# Shaping a minibinder against a TatD family hydrolase

The target is a TatD family hydrolase from Gammaproteobacteria: MSIDMHCHLDLYPRPDLVAEESKRRGTYILSVTTTPKAWHGTSLLAKESQRIRTALGLHPQIAHQRSHELDLFDSLLSETKYVREIGLDGGQGFKEHWDIQLKVFRHILNSVNRA

The starting minibinder has 67 residues: QKEKVQVEIFFVRNLKNGKIVVYAFVNFDDDNAKEFLEKLFDVLKEVSNDDDDDDFLEFFEKIKLIQ

The site includes target residues 80–92, which run through a short strand, and a target helix bearing nonpolar W98, L102, F105, L109 and V112 alongside polar R106, N110 and N113. All structures and outcomes here come from computation, not measurement.

Each mutant is compared with the parent sequence, the best design so far. Residues belong to the binder unless marked as the target's.

## The binder's strands

The first mutant combines R13→E in the first strand with V22→A, F25→Y and N27→L in the second. The starting design has no reliable placement on the target, so its residues' contacts are unknown. Predicted binding is weaker. The mutant cannot be placed either, leaving the cause open.

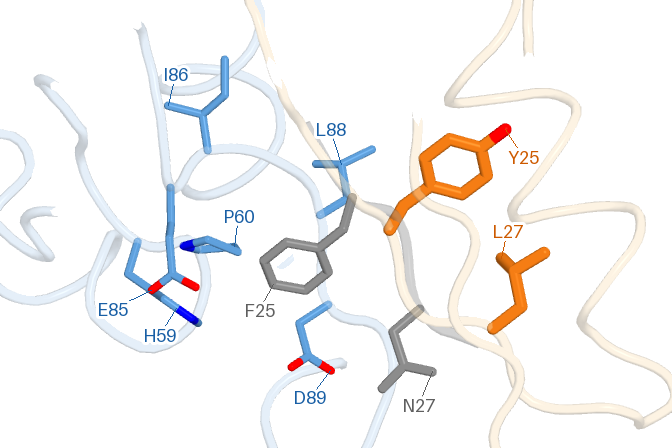
F25→Y and N27→L near target I86, L88 and D89, with old side chains gray, new ones orange and target residues blue. Only one of the repeated predictions is pictured each time, with dashes for its possible hydrogen bonds; the text follows the consensus of the predictions, so the two can differ.

Next, V22→A is paired with F11→L, shrinking two nonpolar side chains. The pair is predicted to be damaging. No dependable pose emerges, although lost hydrophobic surface is a plausible cost.

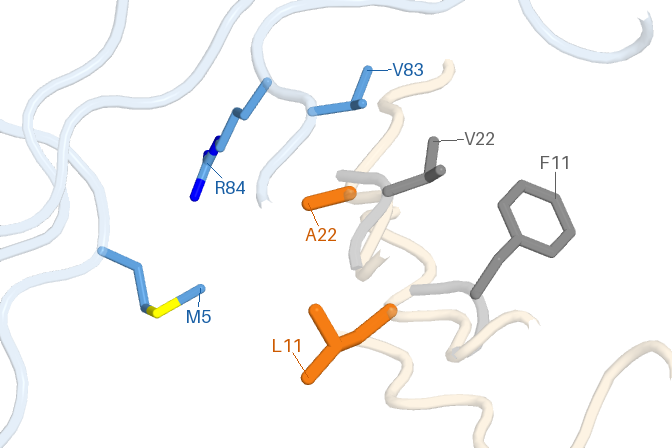
V22→A and F11→L near target M5, V83 and R84, with the old binder overlaid on the new pose.

Y23→G and F25→L remove two aromatic rings from the second strand. They are predicted to be tolerated, without a gain, and the parent sequence stays. This mutant does take a defined pose, with backbone hydrogen bonds from G23 to target V83 and from L25 to target I86 and L88. Such strand pairing uses main-chain atoms, so it can apparently form without either ring.

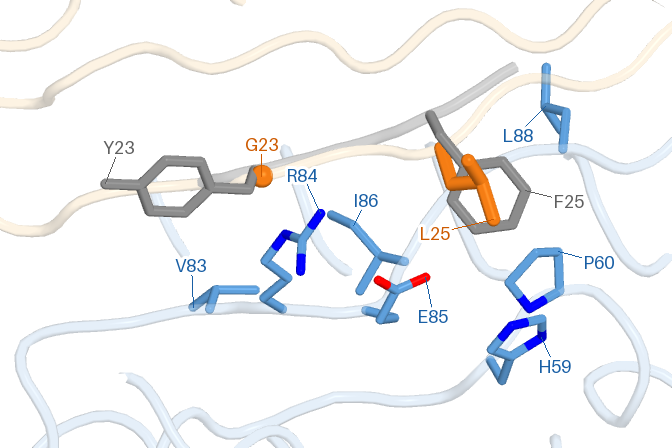
F25→L and Y23→G beside target V83, I86 and L88.

On the same strand, V22→R, Y23→W, F25→M and N27→H come together. The result is a poorer predicted binder, with a position too uncertain to implicate any one mutation.

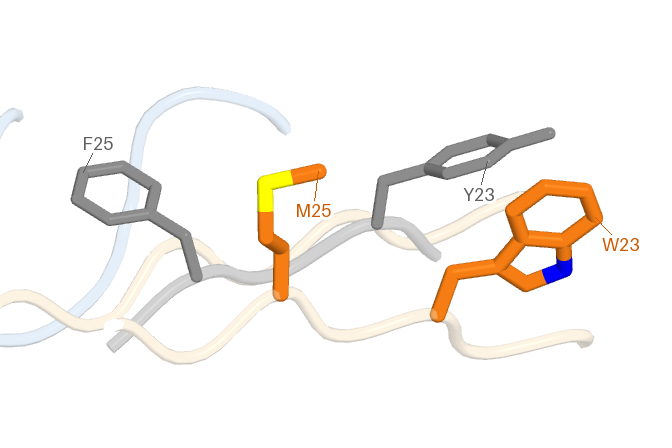
F25→M and Y23→W, with the old binder overlaid on the new pose and no target residue near enough to draw.

## The strands and the binder's helix

K19→S, I20→A and A24→G trim the second strand, while E46→Q removes a charge from the helix. Predicted affinity falls. There is no trustworthy pose, but alanine and glycine may support the strand less well than the residues they replace.

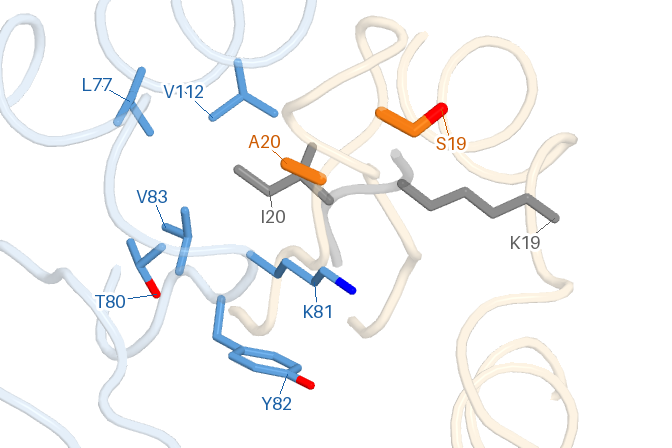
I20→A and K19→S near target K81, V83 and V112.

R13→H is tried with D30→L, which puts a nonpolar residue in the helix. Predicted binding is about the same, and neither is kept. Neither new residue touches the target consistently, which may explain the indifference.

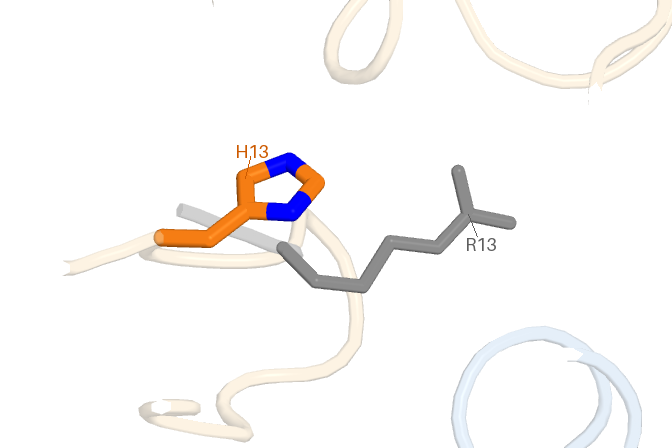
R13→H, with the old binder superimposed on the new pose and no target residue within drawing range.

F25→W enlarges a strand ring, while F36→L removes a helix ring. Predicted affinity holds level, so the parent sequence stands. The placement remains unresolved and offers no explanation.

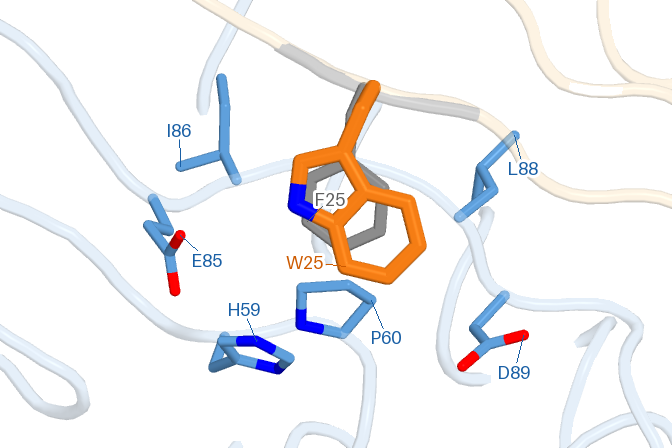
F25→W near target H59, P60, I86 and L88.

Another mutant adds a hydroxyl through F36→Y and alters a loop through F56→I. The combination is predicted to be tolerated but is not carried forward. Again, no contacts can be assigned.

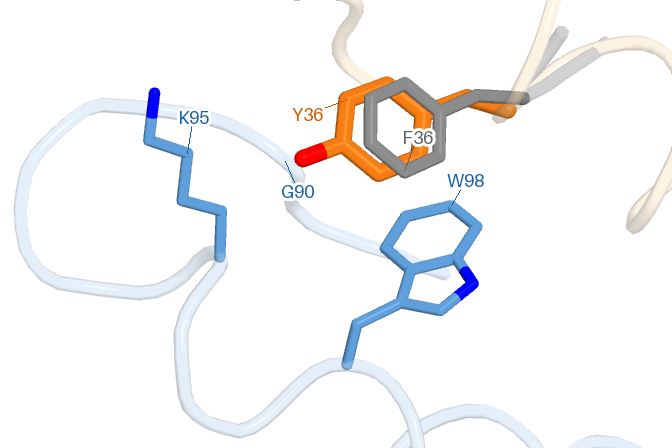
F36→Y beside target G90, K95 and W98.

In the first strand, F10→E replaces a ring with an acid, and R13→K exchanges one positive residue for another. Predicted binding is stronger, and this mutant becomes the parent sequence. In its defined pose, K13 rests against target V112 and N113 and hydrogen-bonds to the latter's backbone, while E10 makes no lasting contact. Lysine's nonpolar stem and amino tip may suit the end of the target helix, though an indirect contribution from E10 is also possible.

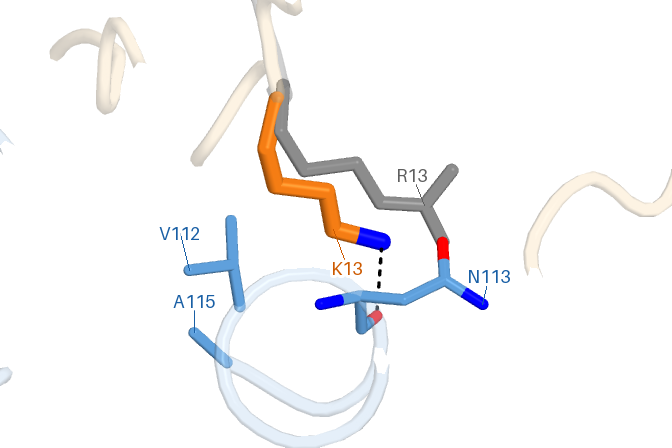
R13→K beside target V112, N113 and A115.

## Facing the target helix

K19→E, V22→I, N32→D and K39→D are made together. In the parent sequence, K19 grazes target K81, V22 sits against target V83, I86 and V112, and helix residues N32 and K39 have no regular target partner. Predicted affinity rises, and all four are carried forward.

I22 keeps valine's contacts and also reaches target L109. D32 forms a salt bridge with target K95, while D39 hydrogen-bonds to target W98 and lies against both it and target L102. E19 still only grazes target K81, and contacts of L15 with target A115 and L40 with target F105 disappear. Fuller nonpolar packing and new polar partners probably outweigh those losses, but the credit cannot be divided.

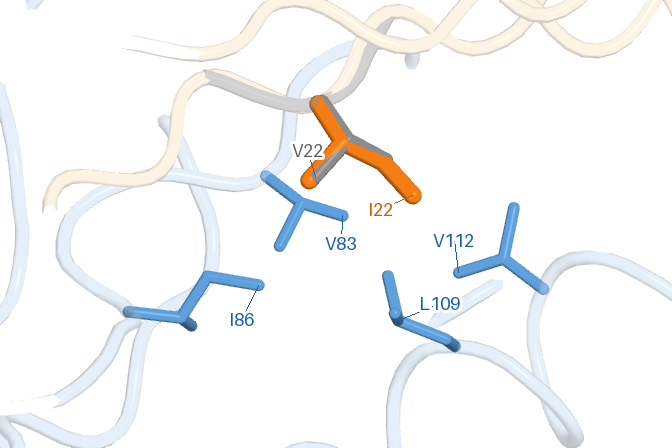
V22→I among target V83, I86, L109 and V112.

V43→R and E46→T alter the helix where V43 nestles against target L102, F105 and R106, and E46 lies along target R106 in a salt bridge. The pair is predicted to be severely damaging. R43 bridges to target D99 but retains only target L102 of valine's partners, and T46 hardly reaches target R106. D39 also loses its packing, although K13 and I20 gain contacts. A long, charged residue on a largely nonpolar patch, together with the broken original bridge, likely unsettles the meeting of the helices.

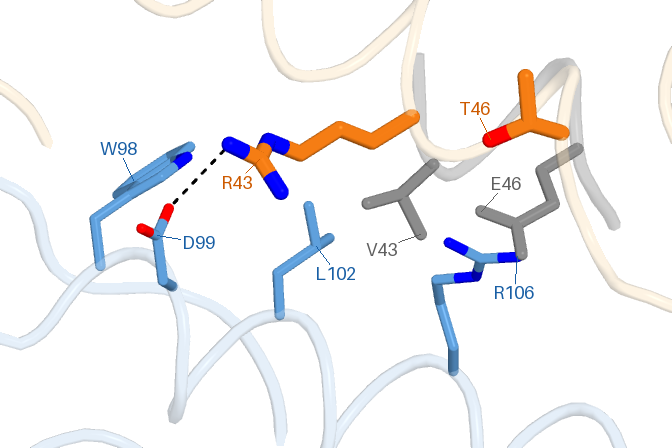
V43→R and E46→T near target D99, L102 and R106, with the old binder overlaid on the new pose.

F11→E replaces a ring that leans on target L109, and E19→A shortens a residue that merely brushes target K81. This is a far poorer predicted binder. E11 has no steady partner and K13 loses its hydrogen bond to the backbone of target N113. A19 remains marginal, while I20 gains contact with target K81 and V83. Losing the hydrophobic cover on target L109 seems the likelier cause, though neither mutation is tested alone.

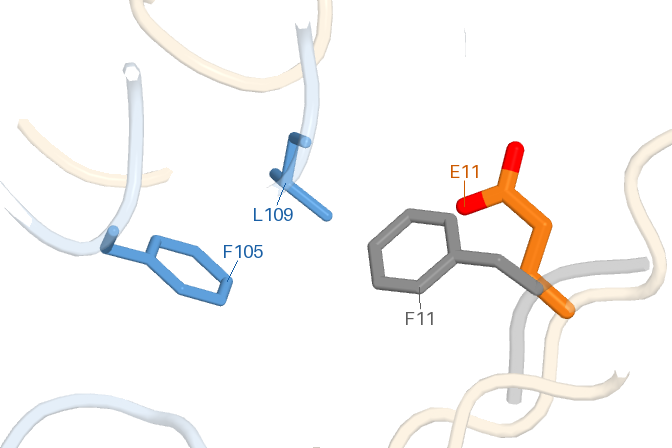
F11→E near target F105 and L109.

## Along the paired strands

N27→S is combined with the loop mutation D50→K. N27 makes backbone hydrogen bonds with target L88 and G90 and touches target D89, whereas D50 has no stable contact. The mutant is a better predicted binder and becomes the parent sequence.

S27 keeps the backbone bonds without packing against target D89. F28 now meets target W98, F25 leaves target H59 and P60, and K50 has no stable contact either. A smaller residue may let the strand settle differently, or the charge reversal may act at a distance; the contacts do not decide it.

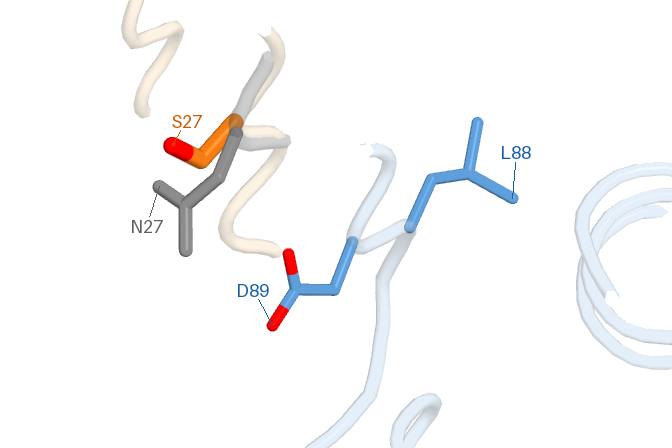
N27→S beside target L88 and D89.

Y23→G returns, now with I9→V. I9 has no consistent target contact, while Y23 lies across target M5, L30 and R84 and pairs with the backbone of target V83. Predicted binding is weaker. G23 keeps only the backbone bond, and V9 gains no partner. Lost ring packing is the likely cost. The earlier tolerance of glycine alongside F25→L may reflect a starting design with no settled interface to lose.

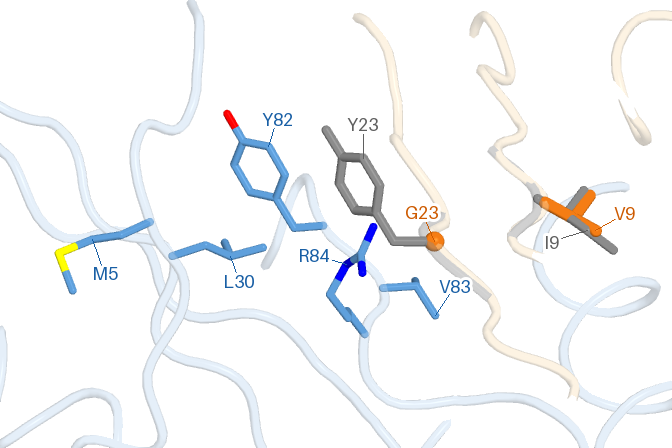
Y23→G and I9→V, with target M5, L30, V83 and R84.

A24→E and S27→R bring charges into the paired strand, where A24 faces target I86 and F105 and S27 bonds to the backbone of target L88 and G90. Predicted affinity falls sharply, and the binder can no longer be placed reliably. Burying glutamate against nonpolar residues could be costly, and arginine could crowd the strand's end.

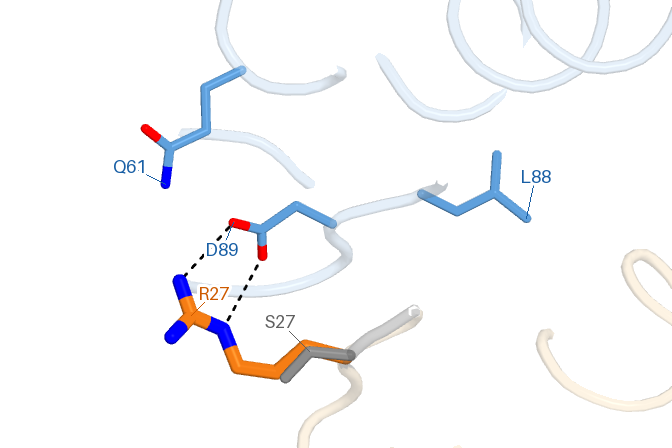
S27→R near target Q61, L88 and D89.

I22→W, D29→Q, F36→W and V43→M enlarge residues on both strand and helix. I22 contacts target V83, I86, L109 and V112, and D29 hydrogen-bonds to target Q92 and bridges to target K95. F36 rests on target K95 and W98, and V43 on target L102, F105 and R106. Predicted binding is much weaker, with no credible pose remaining. Overfilling close-fitting positions is a reasonable guess, as is losing the charge of D29.

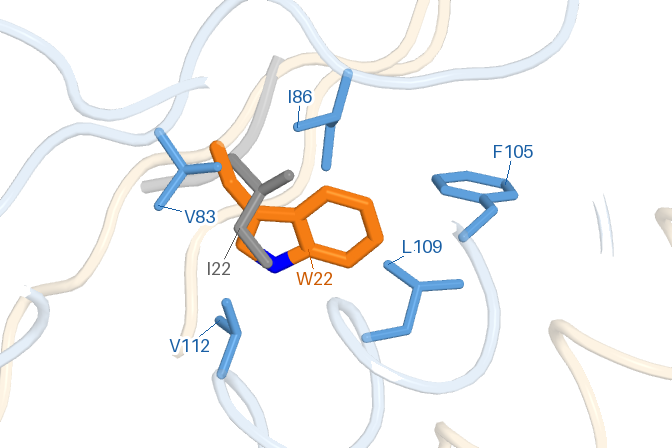
I22→W among target V83, I86, F105, L109 and V112.

## The interface as a whole

The best design carries F10→E, R13→K, K19→E, V22→I, N27→S, N32→D, K39→D and D50→K. It is a far better predicted binder than the start, with a confidently modelled interface.

Its sequence is: QKEKVQVEIEFVKNLKNGEIVIYAFVSFDDDDAKEFLEDLFDVLKEVSNKDDDDDFLEFFEKIKLIQ

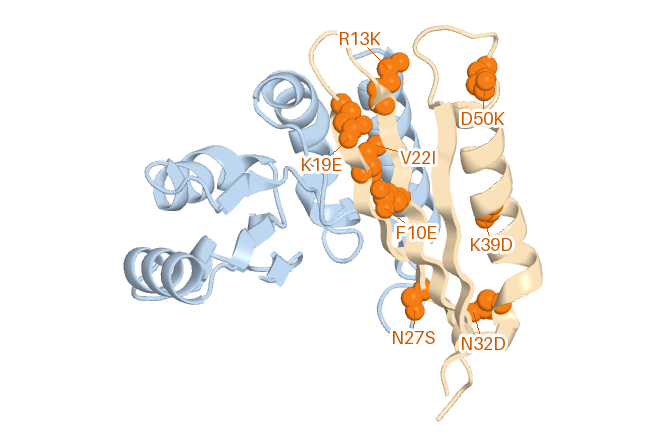
The final complex, with the target pale blue, the binder pale orange and side chains that differ from the start as orange spheres.

The predictions favor a binder strand whose backbone, at positions 21, 23, 25 and 27, pairs with the target between K81 and G90. Because every mutant changes several residues, side-chain preferences are inferences. Along this strand they point to isoleucine at 22, a tyrosine ring at 23, and small residues at 24 and 27.

Against the target helix, the favored design places nonpolar F11 and V47 on target L109, compact V43 on target L102 and F105, and aromatic F28 and F36 on target W98. Polar partners surround this core: D29 and D32 for target K95, D39 for target W98, E46 for target R106 and N110, and K13 for target N113.

The predictions discourage charges at nonpolar positions 11, 22, 24 and 43, much smaller or bulkier residues at 22, large side chains at 27, and giving up the ring at 23 or the acids at 29 and 46.